# Design review: a nanobody against an ABM domain-containing protein

The target was an ABM domain-containing protein from the Terrabacteria group.

Target sequence: MRRMIARVWRGWASAEKADDYQRHYESDVAEHLRQVPGFRGARLLRRQDGDEVTFTSVTFFASMDDVRGFAGDDPEQAVLEDGARRALTRWEDRVAHHEVAVDLLL

Starting nanobody, numbered sequentially along the chain: DVQLVESGGGLVQPGGSLRLSCAASGFTVSDYTMGWFRQAPGKEREFIGAIMRNGDRTYYADSEQGRFTISRDNSKNTLYLQMNSLRPEDTAVYYCAKNKEKGGPLPFLSYYSYWGQGTLVTVSS

In silico complex, binder last:
Amino acid sequence: MRRMIARVWRGWASAEKADDYQRHYESDVAEHLRQVPGFRGARLLRRQDGDEVTFTSVTFFASMDDVRGFAGDDPEQAVLEDGARRALTRWEDRVAHHEVAVDLLL
Amino acid sequence: DVQLVESGGGLVQPGGSLRLSCAASGFTVSDYTMGWFRQAPGKEREFIGAIMRNGDRTYYADSEQGRFTISRDNSKNTLYLQMNSLRPEDTAVYYCAKNKEKGGPLPFLSYYSYWGQGTLVTVSS
């Protein structure tokens, strides 16, 4: 199999809205991701940074073609739905993509 | 004014084929990501597939890959959905839609701003 692609993106929420974003991800984003061809999994990471919470989203796709099927012809542009825009105070407008060089899953 | 008109729906037996059309006016279809969606009775609209602007790439929901083909005729400003090997589960109203952005994301309803009225496809014996 070809190496998977990891799509890495960050957003920030106030402490009060952080759980709202996580719930949005667990329900709305997760539901939509399951419909995306070539989706191979996701991790949503969170860390408290003073008065705000940093979220790091790592989304796995089978190929860059599948990323483009998700994100359109500019794959580095962030894809945000209304729930994310309501819960986050700021976010990266550009998204980094990486080949998964080592894949150690238990 | 942006307008999309779907046609070509109808009654077809299982295993049959239909070709749906989406005639567009008020914009050039090749400039935008264009999608096909469907809505079965009592269900939410479901992404079927899309064609990216510039004409070279089509993208399909995993469940529909291989049975459906999206194409475009730029001279007629028209988008097509060829559906083969139809099953009763394909019964739905089929919609074409124009993305808000020229190269916008493909499978999400919230990224599409203009929709046709839909065309009904019924797959039944």
């Amino acid at each position: 199999m070809r190496r998977m692609i990891a799509r890495v993106w960050r957003g920030w929420a106030s402490a009060e809205k952080a759980d709202d974003y996580q719930r949005h991800y667990e329900s709305d984003v997760a539901e939509h991701l399951r419909q995306v061809p070539g989706f191979r999994g996701a991790r949503l990471l969170r860390r408290q940074d003073g008065d705000e919470v940093t979220f790091t989203s790592v989304t796995f796709f089978a190929s860059m073609d599948d990323v483009r099927g998700f994100a359109g012809d500019d794959p580095e542009q962030a894809v945000l739905e209304d729930g994310a825009r309501r819960a986050l105070t700021r976010w990266e407008d550009r998204v980094a993509h990486h080949e998964v060089a080592v894949d150690l899953l238990l | 004014d942006v307008q999309l008109v779907e046609s070509g729906g109808g009654l077809v037996q299982p295993g049959g084929s239909l070709r749906l059309s989406c005639a567009a006016s008020g914009f050039t279809v090749s400039d935008y990501t264009m999608g096909w969606f469907r809505q079965a009775p009592g269900k939410e609209r479901e992404f079927i597939g899309a064609i990216m602007r510039n004409g070279d790439r089509t993208y399909y929901a995993d469940s529909e890959q291989g049975r459906f083909t999206i194409s475009r005729d730029n001279s007629k400003n028209t988008l097509y959905l060829q559906m083969n090997s139809l099953r009763p589960e394909d019964t739905a109203v089929y919609y074409c839609a124009k993305n808000k952005e020229k190269g916008g994301p493909l499978p999400f309803l919230s990224y599409y701003s203009y929709w046709g009225q839909g065309t009904l496809v019924t797959v039944s014996s």

All structures and outcomes described here came from computational prediction, and none was measured experimentally.

## Step 1. Position 105

With proline 105 to leucine introduced in CDR3, the predicted affinity of the binder for the target fell. Neither version could be placed reliably on the target, so no contacts explained the drop. The starting design remained the parent sequence.

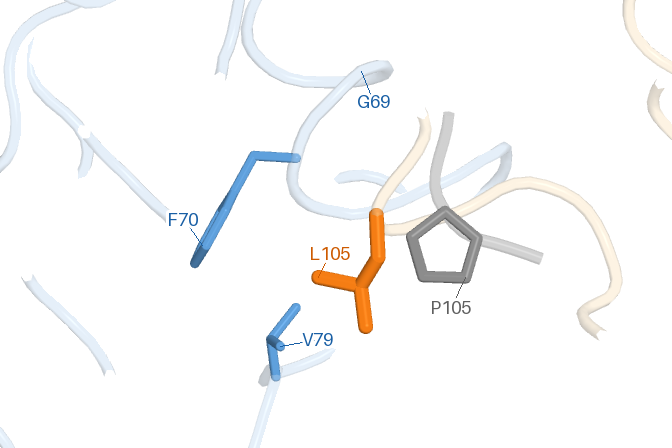
Proline 105 (gray) to leucine (orange), with target Gly69, Phe70 and Val79 (blue) and the old binder laid onto the new pose. Each close-up shows one of several predicted models, with close polar atoms joined by dashes; only those that persist from model to model count as bonds in the text.

## Step 2. Positions 57, 106 and 111

When arginine 57 to leucine in CDR2 was modeled with leucine 106 to histidine and tyrosine 111 to glutamate in CDR3, the complex was destabilized. The binding mode was still uncertain, and no single edit could be blamed. None was kept.

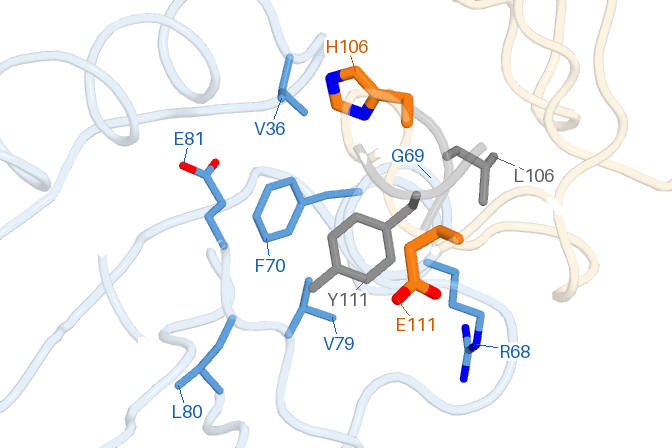
Leucine 106 to histidine and tyrosine 111 to glutamate, with target residues including Val36, Gly69 and Glu81.

## Step 3. Position 57

The arginine 57 to phenylalanine variant behaved as a greatly improved binder in the prediction. A well-defined complex emerged, with binder Phe57 lying against Asp65 and Arg68 on a target helix.

An aromatic ring can rest on the aliphatic parts of charged side chains, whereas the old arginine may have been repelled by target Arg68. Leucine had also removed that charge in step 2, but its companion edits prevented a fair comparison. Phe57 entered the parent sequence.

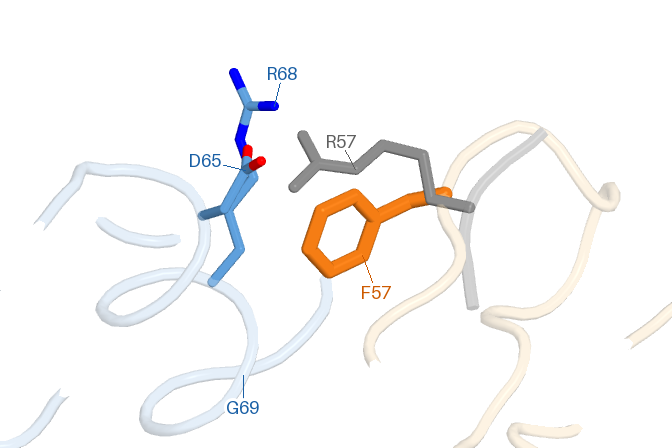
Arginine 57 to phenylalanine, with target Asp65, Arg68 and Gly69.

## Step 4. Positions 106 and 110

When leucine 106 to aspartate and serine 110 to leucine were introduced into the parent sequence, predicted binding was severely weakened. In the parent's CDR3, Leu106 had covered target Gly69 and shared a backbone hydrogen bond with it, while Ser110 had hydrogen-bonded to target His32.

The variant had no dependable pose and was dropped. Burying a carboxylate against glycine or removing the serine hydroxyl could each have been costly.

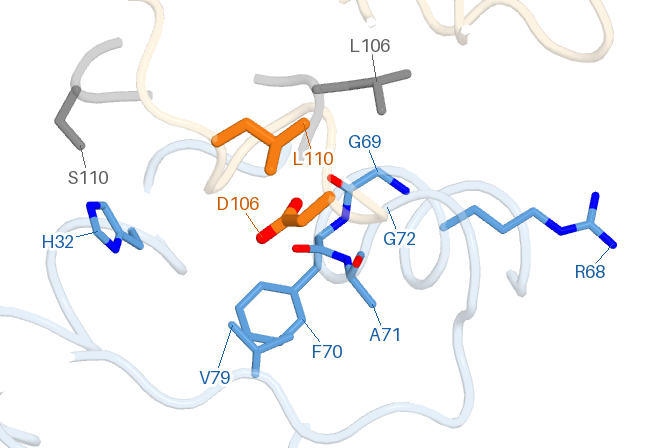
Leucine 106 to aspartate and serine 110 to leucine, laid onto the earlier pose near target His32 and Gly69.

## Step 5. Positions 52 and 108

With methionine 52 to tyrosine and phenylalanine 108 to histidine introduced, predicted affinity fell sharply. Met52 in CDR2 had rested against target loop residues Gly72 and Asp73, and Phe108 in CDR3 had nestled among target His32, Gln35, Val36 and Phe70.

No clear binding mode survived. Histidine may have been too polar for that partly hydrophobic patch, or tyrosine too bulky beside the loop. The parent sequence stood.

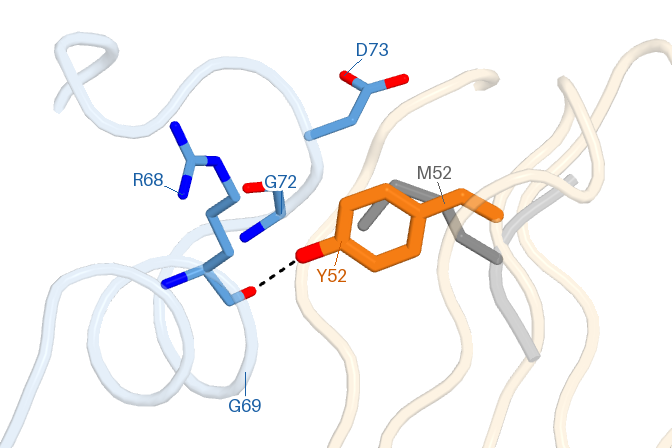
Methionine 52 to tyrosine, with target Arg68, Gly69, Gly72 and Asp73.

## Step 6. Positions 59, 108 and 111

When tyrosine 59 to asparagine, phenylalanine 108 to serine and tyrosine 111 to asparagine were modeled, the complex was strongly destabilized. Tyr59 in CDR2 had spanned target Val36, Pro37, Asp65, Asp66 and Gly69, hydrogen-bonding to Asp66 and the Gly38 backbone. Binder Tyr111 had hydrogen-bonded to target Glu81.

Small polar side chains probably could not fill the space left by these rings and binder Phe108. The pose became uncertain, and the edits were discarded.

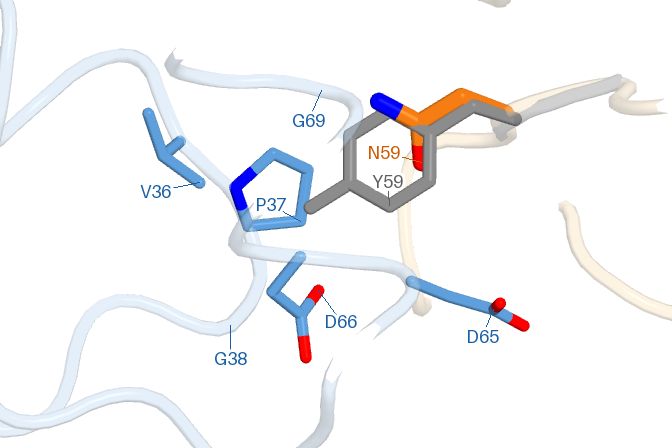
Tyrosine 59 to asparagine, laid onto the earlier pose near target Pro37, Gly38 and Asp66.

## Step 7. Positions 103, 107 and 108

The variant combining glycine 103 to histidine, proline 107 to serine and phenylalanine 108 to serine was predicted to be a badly compromised binder. In CDR3, Gly103 had made a main-chain hydrogen bond with target Asp73, and Pro107 had sat against target Gln35, Val36 and Gly69.

The variant could not be positioned with confidence and was set aside. Replacing glycine and proline may have reshaped the loop, while the serines removed nonpolar surface.

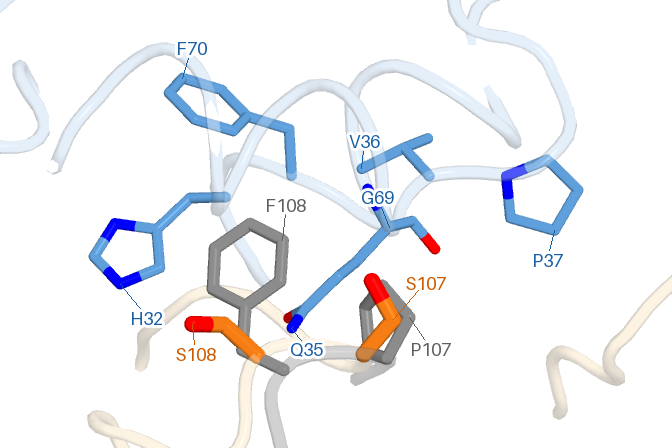
Proline 107 to serine and phenylalanine 108 to serine, near target His32, Gln35, Val36 and Phe70.

## Step 8. Position 109

When leucine 109 to phenylalanine was introduced into the parent's CDR3, predicted binding was weakened. The Leu109 backbone had hydrogen-bonded to target Gln35, but Phe109 made no lasting contact. Binder Pro107 and Phe108 also lost touch with Gln35, and binder Tyr59 lost its bond to target Gly38.

New contacts, from binder Pro105 to target Ala71 and Val79 and from binder Pro107 to target Phe70, did not compensate. The larger side chain apparently shifted the loop, and leucine was retained.

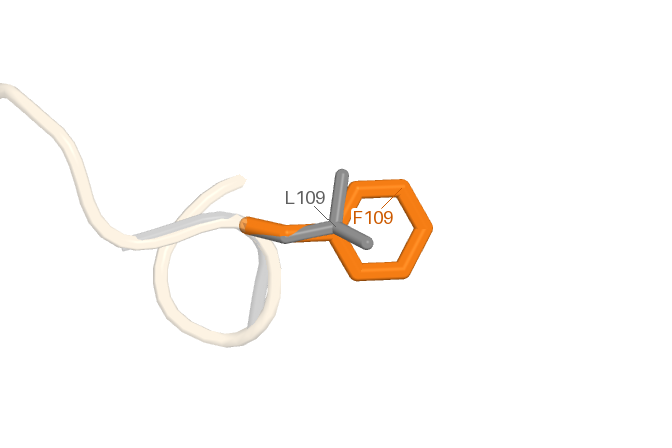
Leucine 109 to phenylalanine, with the old binder laid onto the new pose and no target residue close enough to draw.

## Step 9. Positions 59, 108 and 111

With tyrosine 59 to threonine, phenylalanine 108 to threonine and tyrosine 111 to leucine introduced, computed affinity fell steeply. As in step 6, no reliable pose remained. These replacements were less polar, but still lacked the rings and presumably could not reproduce the hydrogen bonds to target Asp66 and Glu81. The parent sequence was unchanged.

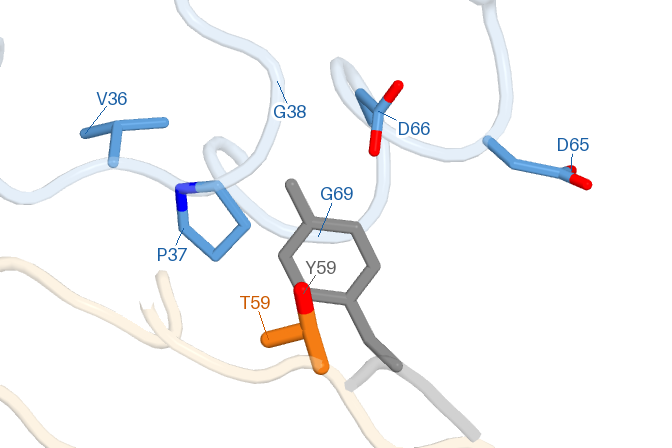
Tyrosine 59 to threonine, near target Val36, Pro37, Asp65 and Asp66.

## Step 10. Positions 105 and 107

When proline 105 to methionine and proline 107 to asparagine were modeled, the complex was greatly destabilized. Binder Pro105 had only grazed target Gly69, Phe70 and Gly72, whereas Pro107 had been firmly seated. The variant lacked a defined pose, perhaps through lost packing, a more flexible CDR3 or both. The prolines stayed.

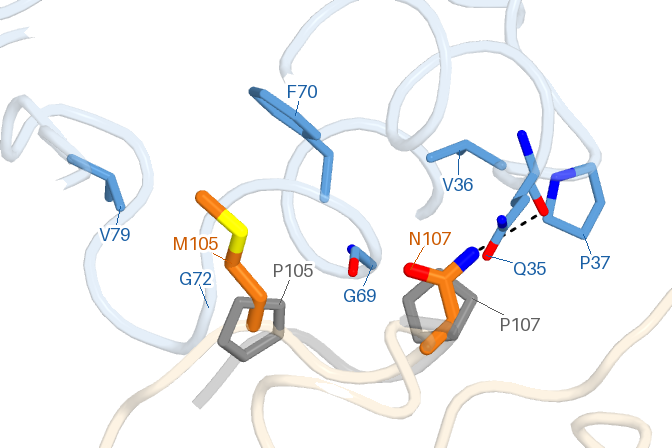
Proline 105 to methionine and proline 107 to asparagine, near target Gln35, Val36, Gly69 and Phe70.

## Step 11. Positions 33 and 52

The variant with threonine 33 to serine and methionine 52 to asparagine behaved as an improved binder in the model. Position 33 in CDR1 made no persistent target contact in either form. Binder Asn52 merely brushed target Arg68 and Asp73, giving up the methionine's closer packing, but binder Asp56 gained a salt bridge to Arg68.

The shorter side chain may have allowed that pairing, although neither edit was tested alone. The gain came despite binder Tyr59 losing its bond to target Gly38 and binder Phe108 leaving target Gln35. Both edits were carried forward.

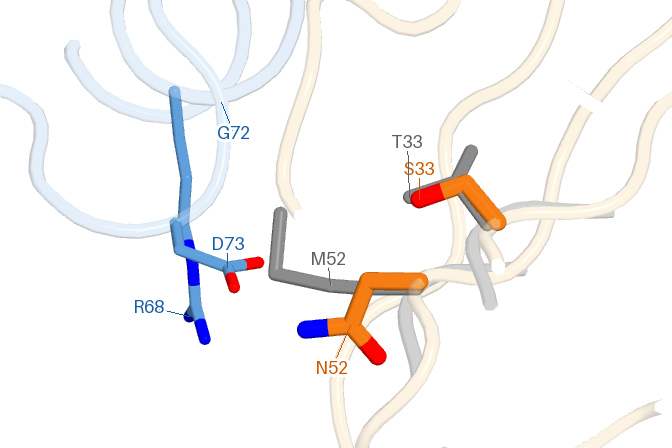
Methionine 52 to asparagine and threonine 33 to serine, with target Arg68, Gly72 and Asp73.

## Step 12. Position 107

When proline 107 to alanine was introduced into the new parent sequence, predicted binding was weakened. Alanine kept contact with target Val36 and formed a backbone hydrogen bond with Gly69, but lost the proline's packing against Gln35 and Gly69.

Binder Tyr59 regained its bond to target Gly38, while binder Asp56 and Tyr111 lost their links to target Arg68 and Glu81, respectively. The proline's bulk probably helped seat the wider interface, and it was retained.

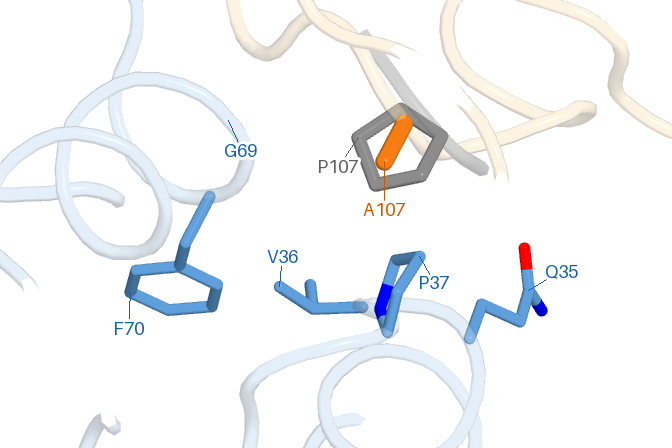
Proline 107 to alanine, near target Gln35, Val36 and Gly69.

## Step 13. Positions 101, 110 and 111

With glutamate 101 to aspartate, serine 110 to aspartate and tyrosine 111 to arginine introduced in CDR3, predicted affinity rose. Binder Asp110 preserved the hydrogen bond to target His32 and added packing against it. Binder Arg111 replaced the hydrogen bond to target Glu81 with a salt bridge. Position 101 had no stable contact before or after.

Better charge and polar pairing was a plausible cause, though the individual contributions were not separated. All three edits joined the parent sequence.

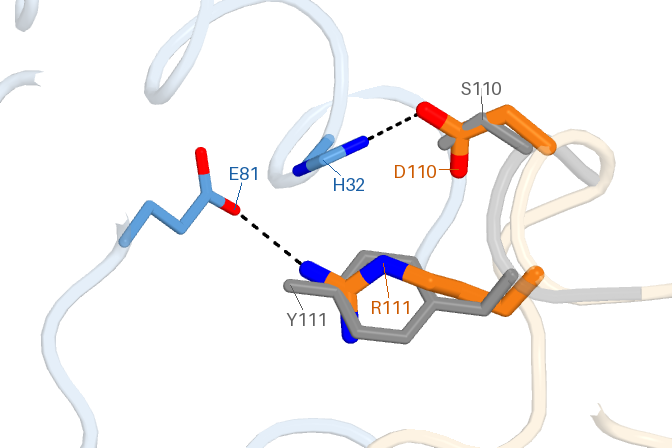
Serine 110 to aspartate and tyrosine 111 to arginine, with target His32 and Glu81.

## Step 14. Position 59

When tyrosine 59 to asparagine was modeled alone, the complex was severely destabilized. Binder Tyr59 had lain across target Pro37, Asp65, Asp66 and Gly69, with a hydrogen bond to Asp66. Without it, no trustworthy pose remained.

This isolated an edit from step 6. Asparagine can hydrogen-bond, but probably lacked the reach and flat surface to bridge the target's loop and helix. Tyrosine was kept.

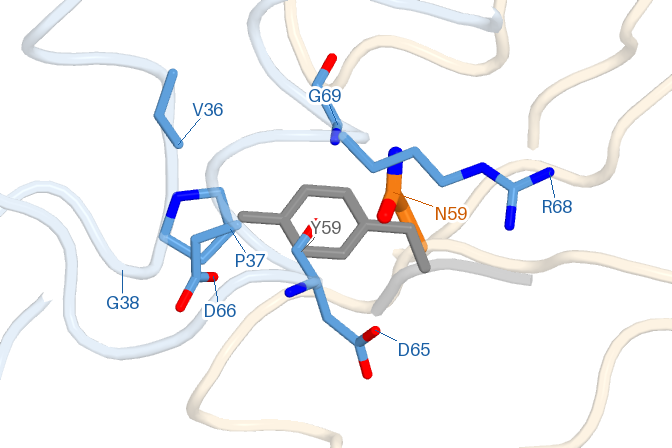
Tyrosine 59 to asparagine, laid onto the earlier pose near target Pro37, Asp65, Asp66 and Gly69.

## Step 15. Positions 57 and 103

The variant with phenylalanine 57 to alanine and glycine 103 to leucine was computed to be a much poorer binder. Its placement was unresolved. Alanine removed the ring that had covered target Asp65 and Arg68, and leucine may have obstructed the backbone's approach to target Asp73. Either could have caused the loss, and neither was kept.

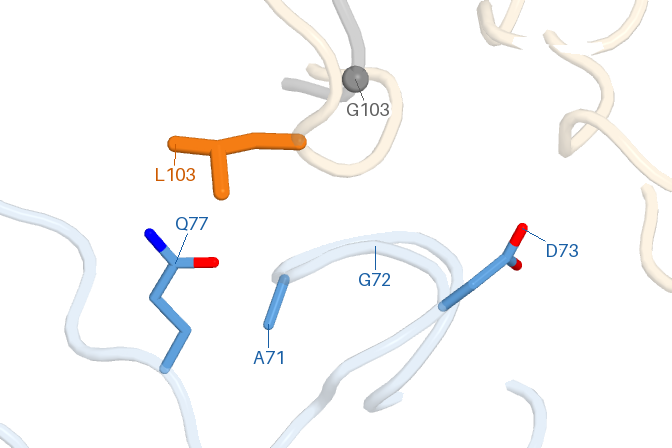
Glycine 103 to leucine, with target Ala71, Gly72, Asp73 and Gln77.

## Step 16. Position 107

When proline 107 to asparagine was introduced by itself, predicted binding was greatly weakened. In this parent sequence, the proline had touched target Gln35, Val36 and Pro37, whereas asparagine reached only Val36. Binder framework residue Phe47 also lost target Pro37, and binder Phe108 lost target Val36.

A polar amide was probably a poor match for this largely nonpolar spot, where it gained no hydrogen bond to the target. The edit was rejected.

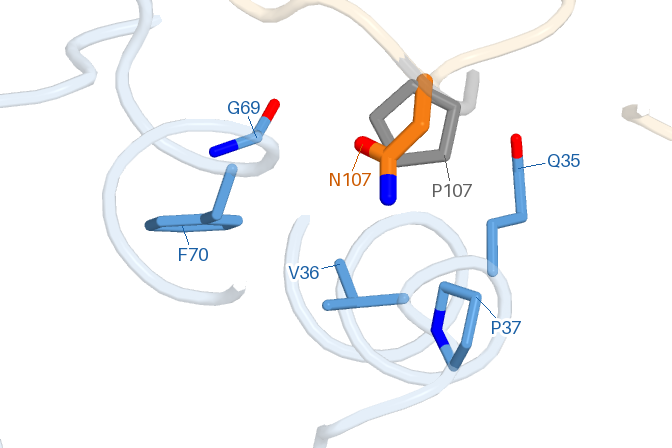
Proline 107 to asparagine, near target Gln35, Val36 and Pro37.

## Step 17. Position 107

With proline 107 to valine introduced, predicted affinity held about steady. Valine kept contact with target Gln35 and traded Val36 and Pro37 for Gly69. Binder Phe108 again lost target Val36, but binder Asn52 gained a hydrogen bond to target Asp73, and binder Pro105 met target Ala71 and Val79.

Alongside alanine and asparagine, this suggested that compact nonpolar bulk mattered more than the proline ring itself. The parent sequence was not replaced.

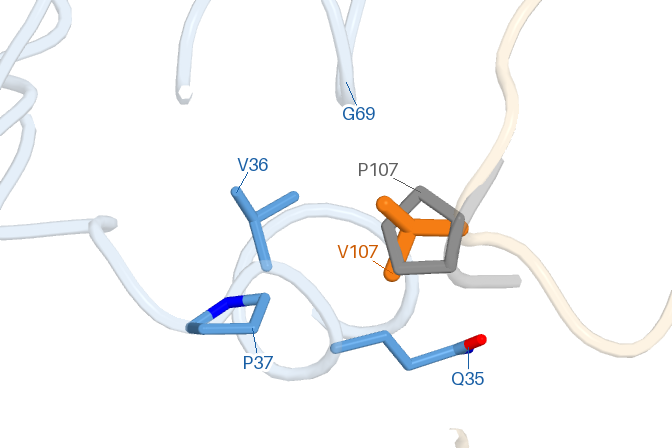
Proline 107 to valine, with target Gln35, Val36, Pro37 and Gly69.

## The final design

The best design came from step 13 and carried Ser33, Asn52, Phe57, Asp101, Asp110 and Arg111. It was predicted to bind far better than the start, with a confidently modeled interface.

Final sequence: DVQLVESGGGLVQPGGSLRLSCAASGFTVSDYSMGWFRQAPGKEREFIGAINRNGDFTYYADSEQGRFTISRDNSKNTLYLQMNSLRPEDTAVYYCAKNKDKGGPLPFLDRYSYWGQGTLVTVSS

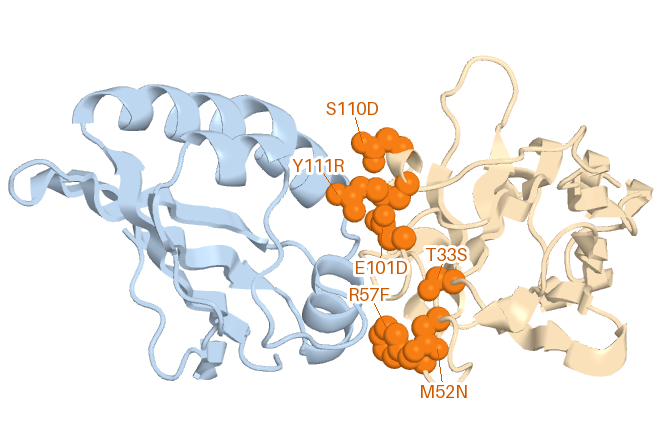
The final complex, with the target pale blue, the binder pale orange and side chains that differ from the start as orange spheres.

## What this target wants from a binder

The predictions favored aromatic CDR2 residues against the target helix bearing Asp65, Asp66 and Arg68. Binder Phe57 and Tyr59 each had support from a single edit.

In CDR3, they favored proline or valine at 107 beside target Gln35, and Phe108 against target His32, Val36 and Phe70. Binder Gly103, Leu106 and Leu109 supplied backbone hydrogen bonds to target Asp73, Gly69 and Gln35, respectively. The evidence for 103, 106 and 108 came only from combined edits.

Around this core, the favored design placed Asp110 against target His32 and matched charges, pairing binder Asp56 with target Arg68 and binder Arg111 with target Glu81. Binder Arg53 and Asp62 formed salt bridges to target Asp73 and Arg40, though they, like Asp56, were never edited.

The predictions argued against small polar residues at binder position 59 and probably 108, alanine or especially asparagine at 107, and phenylalanine at 109.